Q: The target is a cytidyltransferase-like domain-containing protein from bacteria, and the binder is a minibinder of 69 residues.
Target sequence: MFRFQPVHRVHAALVAAMSARADEVVLGVGSADTYDARNPFSYEERVEMLAALGHDNLVVVPIPDLHDGPRWGALVRERLGPLERLVAANGYVRRLLGETYRLSHPLELIPPSPVSGSRVRAALARGDDWQALVPASVAALIEARGLDRRVRREFGAVLNAQGLAPPGAAASTEENDHVRVG
Starting binder sequence: MSKREILIYFQYWTFKLFGGGMGFDDDENIEENLIEPEEISQEELKKIYKNLSPFMTEEEKKLFLKLLQ

Predicted complex (target, then binder):
């Protein structure tokens, strides 16, 4: 389960690895009912991004936010249904769902990469090279629909005010507080 | 360092280097989403080590291996 805000290269690698290893992959799209600076793409837009990856065995389901862990856990179990395994990295998700599903960490399936949702959104807001952080098909969809311009127009001020480091410096954001000399 | 402290260290280490940590979720408070030692299996940790070790120094490898039985 992920927010896919937007679908980026690490998501694509993970979905490809899951798609190759299973008859069917159920993708829970988190914060499905939320639209804000951290969630600048609609559920429907994210479904289209996932479809643009080109896999034929994906089932996409919306997972709304709830402010009640047990209710959210019950909702997720209902919408995902039976699974041979749940790929989850978030400790909160693993605690709530680990008794129901056999868990796998995403790092079992793919190596790490310096790409994250917040880094893509920061790059979108600044007009940096956000295209390098997402699949070419997703970049094409975003550009053709003007979604990059929409993110800047609607959320650029908020995203830039958060003080996020540029994508090329994203690995160094915590280095400003804790210098690591290589 | 305890196994808990080592696991926390590497979760922050991956977050700093890759932006997703061992969690792949960069928009949450990492402290609230940390994996505790009882929430991750030895099989998972072994496979994670295989994928993370190319990015580690020899000192970091020695430290991570203390998580494994």
């Amino acid at each position: 389960m992920f927010r896919f805000q937007p679908v980026h290269r690490v998501h694509a690698a993970l979905v490809a690895a899951m798609s190759a290893r299973a008859d069917e992959v159920v993708l829970g799209v988190g914060s499905a009912d939320t639209y804000d600076a951290r969630n600048p793409f609609s559920y429907e837009e994210r479904v289209e991004m996932l479809a643009a990856l080109g896999h034929d065995n994906l089932v996409v389901v919306p997972i709304p936010d709830l402010h009640d862990g047990p209710r959210w856990g019950a909702l997720v179990r209902e919408r995902l249904g039976p699974l041979e395994r749940l790929v989850a990295a978030n400790g909160y998700v693993r605690r709530l769902l680990g008794e129901t599903y056999r868990l796998s960490h995403p790092l079992e399936l793919i190596p790490p990469s310096p790409v994250s949702g917040s880094r893509v959104r920061a790059a979108l807001a600044r007009g940096d090279d956000w295209q390098a952080l997402v699949p070419a098909s997703v970049a094409a969809l975003i550009e053709a629909r003007g979604l990059d311009r929409r993110v800047r127009r609607e959320f650029g001020a908020v995203l830039n005010a958060q003080g996020l480091a540029p994508p090329g410096a994203a690995a160094s954001t915590e280095e400003n507080d804790h210098v690591r000399v290589g | 360092m305890s196994k808990r402290e080592i696991l926390i260290y590497f979760q922050y280490w991956t977050f700093k280097l890759f932006g997703g940590g061992m969690g792949f979720d960069d928009d949450e408070n990492i402290e609230e989403n940390l994996i505790e030692p009882e929430e991750i299996s030895q099989e998972e940790l072994k496979k994670i080590y295989k994928n993370l070790s190319p990015f580690m120094t020899e000192e970091e490898k020695k430290l991570f291996l203390k998580l494994l039985q």
Structures and binding outcomes here are all computed, and however plausible they look, none has been measured. For the first trial, suppose someone swapped in Leu17Asn and Asp27Asn together. Would that be an upgrade for binding?

A: No, more of a wash, by prediction, so the starting design remains the running best. Leu17, on the binder's first helix, only grazes the target's Pro114 and Arg119, and Asn17 loses even that. Asp27, in the long loop, has a backbone hydrogen bond to the target's Arg38, which Asn27 lacks. The pose shifts, and binder Glu43 gains a salt bridge with target Arg102 while Lys47 loses one with Glu108. That exchange may be why little changes overall.

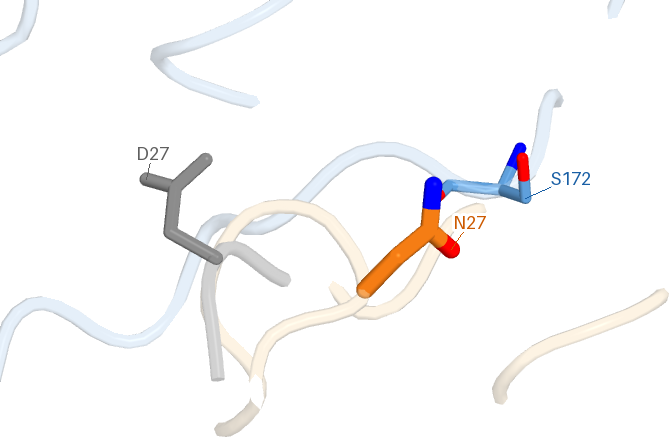
Asp27Asn, with the old side chain in gray, the new one in orange and the target's Ser172 in blue; the old binder is laid onto the new pose. Dashes in these pictures mark polar contacts in a single prediction; the text follows the consensus of the predictions, so the two can differ.

Q: The next trial pairs Phe10Leu with Asn51Arg. Do these changes confer improved recognition of the target?

A: No; predicted recognition is unaffected, and the running best stays as it is. Residue 10, on the first helix, is away from the target with either side chain. Asn51, on the second helix, uses its side chain to hydrogen-bond the backbone of target Leu107 and lies against Pro111. Arg51 keeps that bond, adds one to the backbone of Glu108, and packs against Leu107 and Ile110. Elsewhere, Met22 loses its packing on Leu107 and Asp26 its bond to Gly117. Arg is probably tolerated because it is still polar enough to make the backbone bonds.

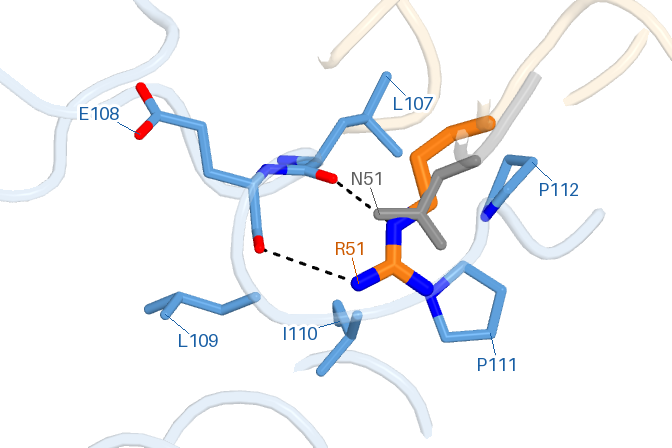
Asn51Arg beside the target's Leu107, Glu108, Ile110 and Pro111.

Q: What would you expect if Thr14Ile and Phe24Tyr were applied to the binder and then tested against the target?

A: Expect stronger binding, probably; both changes are carried forward. Ile14, on the first helix, only brushes target Leu107. The loop residue Phe24 sits among Val10, Pro106, Leu107 and Ile110, whereas Tyr24 leaves that greasy patch and just touches Ala89. The pose shifts: neighboring Asp25 gains salt bridges with target Arg3 and Arg121, while Asp26 gives up its hydrogen bonds to the backbone of Gly117 and Ser118. The new charge pairing may outweigh the lost packing, but the trial can't say which change matters.

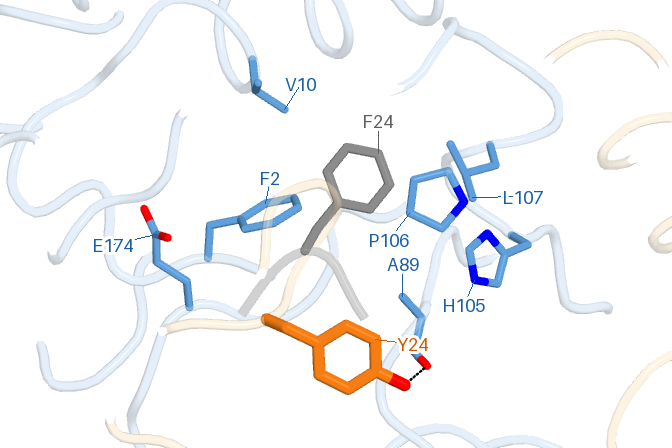
Phe24Tyr near the target's Val10, Ala89, Pro106 and Leu107.

Q: Now Phe18Tyr with Glu39Pro. Is this variant a gain or a loss for binding, in your view?

A: Seemingly a loss, and a large one by prediction, so the running best is kept. Phe18, on the first helix, packs against target Pro112, Ser113 and Pro114; Tyr18 no longer reaches Pro114. Glu39, in the loop before the second helix, forms a salt bridge with Arg95. Pro39 still has the backbone hydrogen bond to Arg94 and lies against both arginines, but the salt bridge is gone. Losing a negative charge beside Arg95 is a likely part of the cost, though the two changes aren't separated.

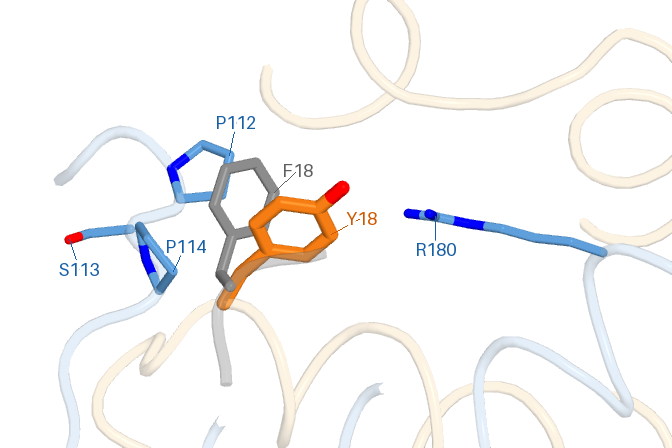
Phe18Tyr facing the target's Pro112, Ser113 and Pro114.

Q: Is the variant with Asp26Tyr and Ile48Leu worse at binding the target than the running best?

A: Yes, it is predicted to be worse, and neither change is kept. Asp26, in the loop, hydrogen-bonds target Ser118; Tyr26 packs against Asn90 instead. On the second helix, Leu48 rests on His105 and Leu107 just as Ile48 does. Lys47 gains a salt bridge with Glu108, but Asn51 loses its packing on Ile110 and Pro111. A bulky aromatic ring is probably a poor stand-in for a small acid at position 26.

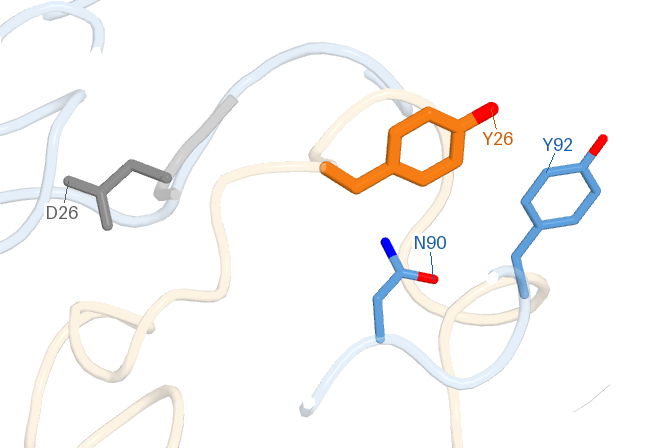
Asp26Tyr near the target's Asn90 and Tyr92, with the old binder laid onto the new pose.

Q: Suppose someone swapped in Asp27Trp alone. Would that be an upgrade for binding?

A: No, more of a wash in the predictions, and the running best is unchanged. Asp27, in the loop, now has a salt bridge with target Arg38. Trp27 has no lasting contact with the target, and as the pose shifts, Asp25 loses its salt bridge with Arg121. The contacts don't explain why these losses cost so little; the Arg38 pairing may simply contribute little.

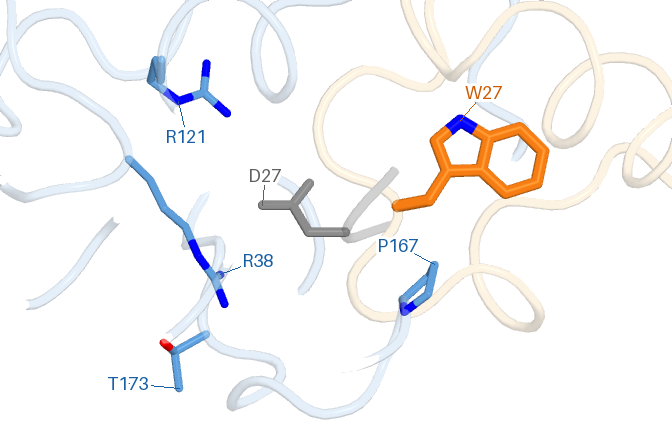
Asp27Trp near the target's Arg38, Arg121 and Pro167.

Q: Do Leu34Ile and Asn51Asp, made together, confer improved recognition of the target?

A: No, recognition is predicted to worsen greatly, so the running best stands. Residue 34, in the loop, has the same backbone hydrogen bond to target Arg95 with either side chain. The difference is on the second helix: Asn51 hydrogen-bonds the backbone of Leu107 and Glu108 and packs on Ile110 and Pro111, while Asp51 retains only the Pro111 packing. A negative charge is likely unwelcome so near Glu108.

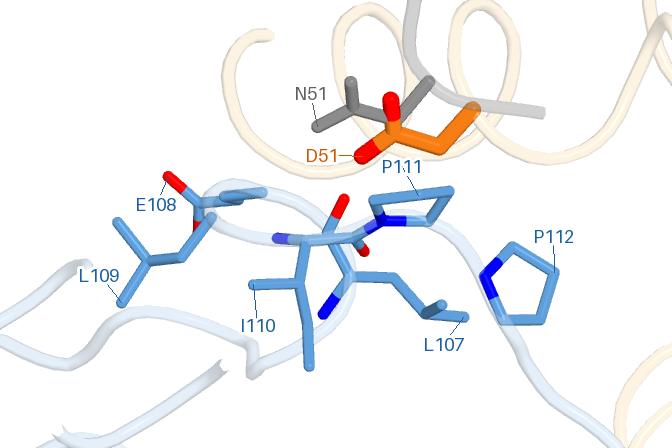
Asn51Asp beside the target's Leu107, Glu108, Ile110 and Pro111.

Q: What would you expect from Ile30Ser plus Glu39Asp?

A: Expect stronger binding, probably; both changes join the running best. Residue 30, in the loop, is clear of the target before and after. Asp39 reproduces what Glu39 does: a backbone hydrogen bond to target Arg94, and packing and a salt bridge with Arg95. Asn51 even loses its bond to the Glu108 backbone and its packing on Ile110. The modelled contacts therefore don't explain the gain, nor do they show which change brings it.

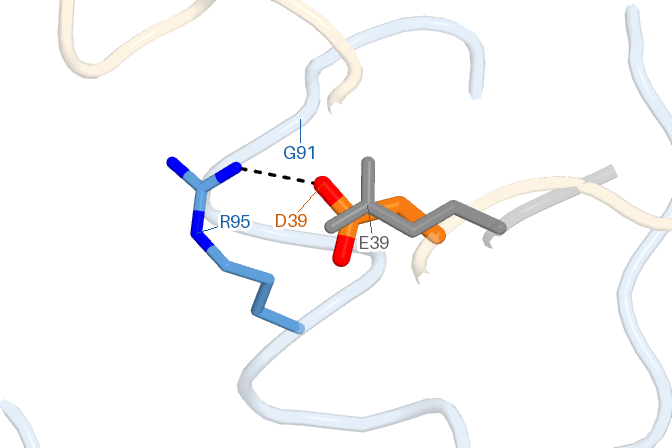
Glu39Asp beside the target's Gly91 and Arg95.

Q: Next comes Asn29Pro, a single change. Is it a gain or a loss for binding, in your view?

A: Seemingly a gain, by prediction, and it is carried forward. Residue 29, in the loop, doesn't meet the target with either side chain, so the effect must be indirect. The pose shifts: Asp25 gains a backbone hydrogen bond to target Arg3, and Asp26 regains packing on Gly117 and a bond to its backbone. In exchange, the side chain of Asn33 lets go of Asn90. Proline is rigid, so it may help hold the loop in a favorable shape.

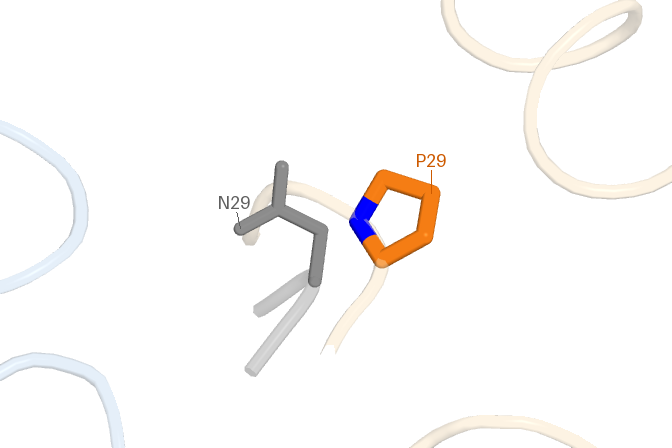
Asn29Pro, with no target residue close enough to be drawn.

Q: Is the variant with Asn51Val and Phe55Tyr worse at binding the target than the running best?

A: Yes, it is predicted to be worse, so both changes are dropped. On the second helix, Asn51 hydrogen-bonds the backbone of target Leu107 and Glu108 and lies against Pro111. Val51 has only packing on Leu107. Tyr55 rests on Pro112 as Phe55 does. Lys47 gains a salt bridge with Glu108, while Phe18 loses touch with Pro114. The likeliest reason is that valine is nonpolar and its side chain can't replace the hydrogen bonds.

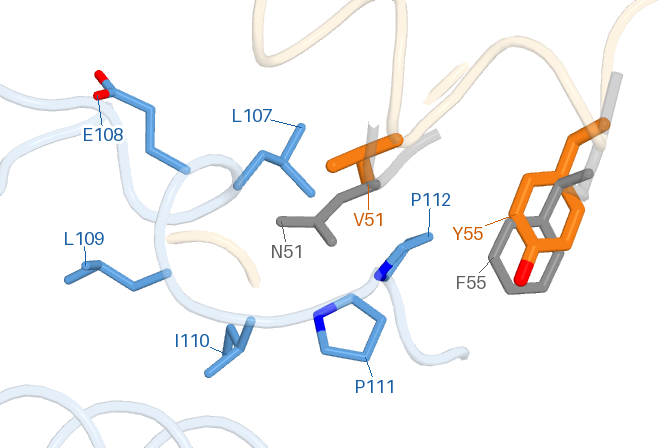
Asn51Val and Phe55Tyr beside the target's Leu107, Glu108, Pro111 and Pro112.

Q: Suppose someone swapped in Ile35Val. Would that be an upgrade for binding?

A: No, more of a wash, the predictions suggest, and the running best keeps Ile35. This loop residue packs against target Ala89 and Arg94; the smaller Val35 touches them, and Gly91, only lightly. Asp27 also loses its salt bridge with Arg38. Valine is still greasy, which may be enough here.

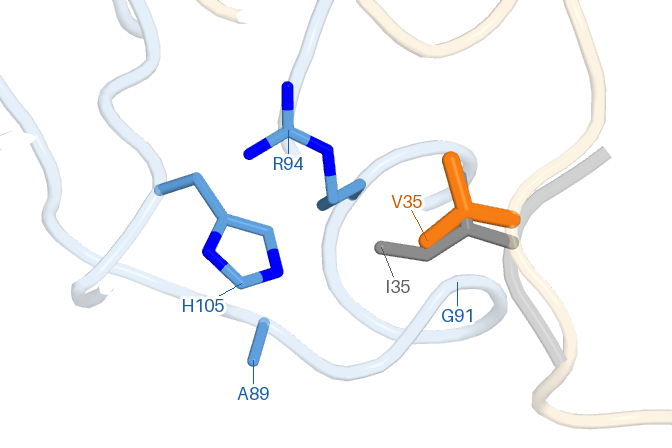
Ile35Val near the target's Ala89, Gly91 and Arg94.

Q: Do Phe18Leu and Gly19Asn together confer improved recognition of the target?

A: No, recognition is predicted to worsen, and the running best is unchanged. On the first helix, Leu18 stays on target Pro112 and Ser113 but loses Pro114. In the loop just after it, Gly19 grazes Arg119, and Asn19 grazes Ser116 as well. Met22 loses its packing on Ile110. Leucine is smaller than phenylalanine and has no ring, which probably weakens the grip on the prolines.

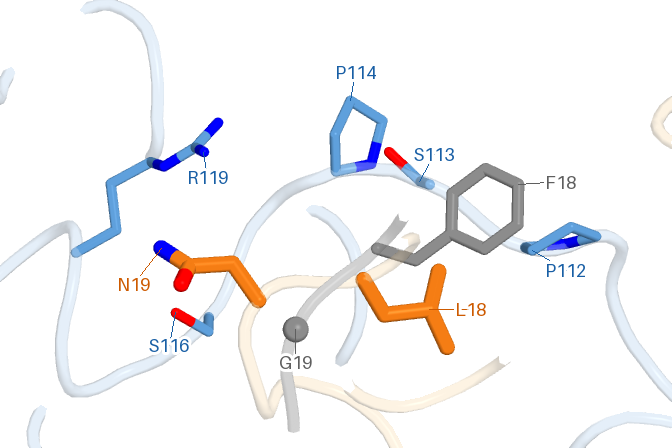
Phe18Leu and Gly19Asn near the target's Pro112, Ser113, Pro114 and Arg119.

Q: What would you expect if Met22Ala were applied to the binder?

A: Expect roughly unchanged binding; the running best retains Met22. In the loop, Met22 packs against target Pro106, Leu107 and Ile110. The much smaller Ala22 sits on Leu107 and Pro112, and Asp25 loses its backbone bond to Arg3. The remaining greasy contact may suffice.

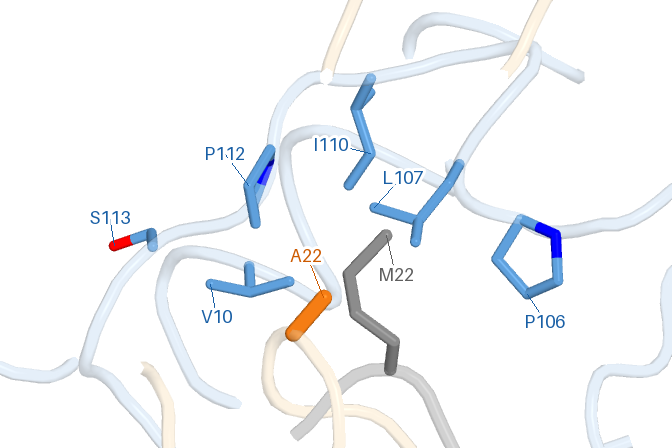
Met22Ala near the target's Pro106, Leu107, Ile110 and Pro112.

Q: And Met22Val at the same position: a gain or a loss for binding?

A: Seemingly neither; a wash, by prediction, so Met22 stays. Val22 keeps the packing on target Pro106 and Leu107 and gives up Ile110. As with alanine, a smaller nonpolar side chain appears to be tolerated.

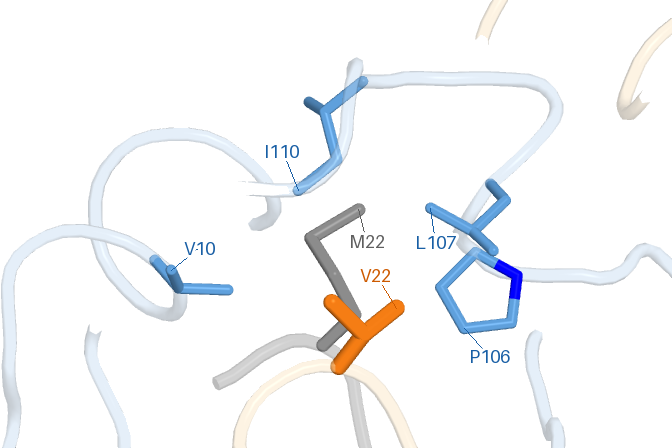
Met22Val near the target's Pro106, Leu107 and Ile110.

Q: Is the variant with Asp26Trp and Glu44Ile worse at binding the target than the running best?

A: Yes, far worse in the predictions, and the running best stands. Asp26 now hydrogen-bonds Ser118 and the backbone of Gly117 and Ser118, and forms a salt bridge with target Arg121. Trp26 merely skims Asn90 and Val93. On the second helix, Glu44 has a salt bridge with Arg94 and a bond to the His105 backbone; Ile44 only packs against Glu108. Both changes remove a negative charge that pairs with an arginine, a likely reason for the drop, though their shares are unknown.

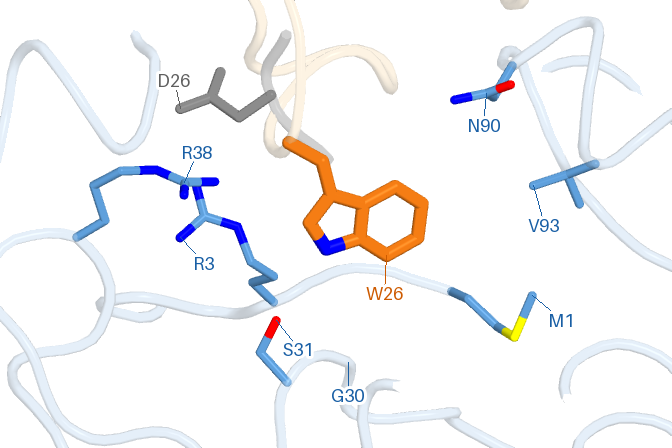
Asp26Trp near the target's Arg3, Arg38, Asn90 and Val93, with the old binder laid onto the new pose.

Q: Suppose someone swapped in Phe18Ile and Asp26Glu. Would that be an upgrade for binding?

A: No, a downgrade, by prediction; neither change is adopted. Ile18 keeps target Pro112 and Ser113 but loses Pro114. Glu26 retains the salt bridge with Arg121 and packing on Gly117, yet loses the hydrogen bonds to Gly117 and Ser118. Gly19 gains a backbone hydrogen bond to Ser116. The longer acid probably suits this spot less well, but the trial doesn't separate it from the loss of the ring at 18.

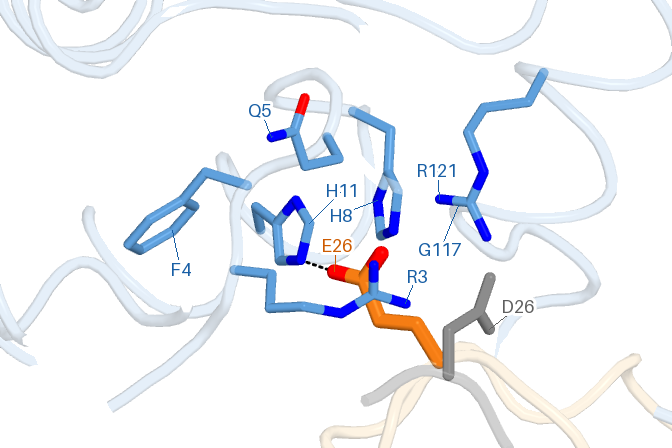
Asp26Glu near the target's Arg3, Gly117 and Arg121.

Q: Which design is the overall best?

A: It is the one carrying Thr14Ile, Phe24Tyr, Asn29Pro, Ile30Ser and Glu39Asp, predicted to bind far better than the starting design.
Final binder sequence: MSKREILIYFQYWIFKLFGGGMGYDDDEPSEENLIEPEDISQEELKKIYKNLSPFMTEEEKKLFLKLLQ

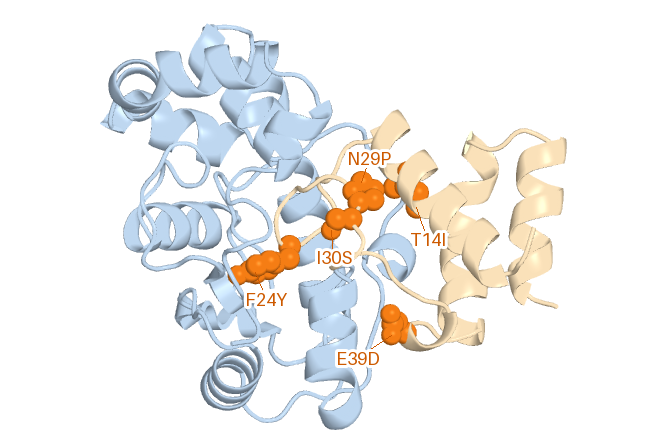
The whole final complex, with the target in pale blue, the binder in pale orange and the side chains that differ from the start as orange spheres.

Q: What, then, does this target want from a binder?

A: The predictions favor phenylalanine at 18, against target Pro112, Ser113 and Pro114: Tyr, Leu and Ile each lose Pro114 and fare worse, though always alongside another change. At 26 they favor a short acid for Gly117, Ser118 and Arg121; Tyr, Trp and Glu all fare worse, again in pairs. Position 39 wants an acid for Arg95, and Glu44 probably matters for Arg94, though each was lost only in a paired trial.

At 51, a side chain that hydrogen-bonds the backbone of Leu107 is favored: Asn does so and Arg seems tolerated, while Asp and Val are best avoided. Ile48, Leu52 and Phe55 supply greasy packing on the stretch from His105 to Pro112. Positions 22 and 35 appear to accept smaller nonpolar side chains, and 27 seems free to vary. Finally, the loop can matter without touching the target, as Asn29Pro suggests.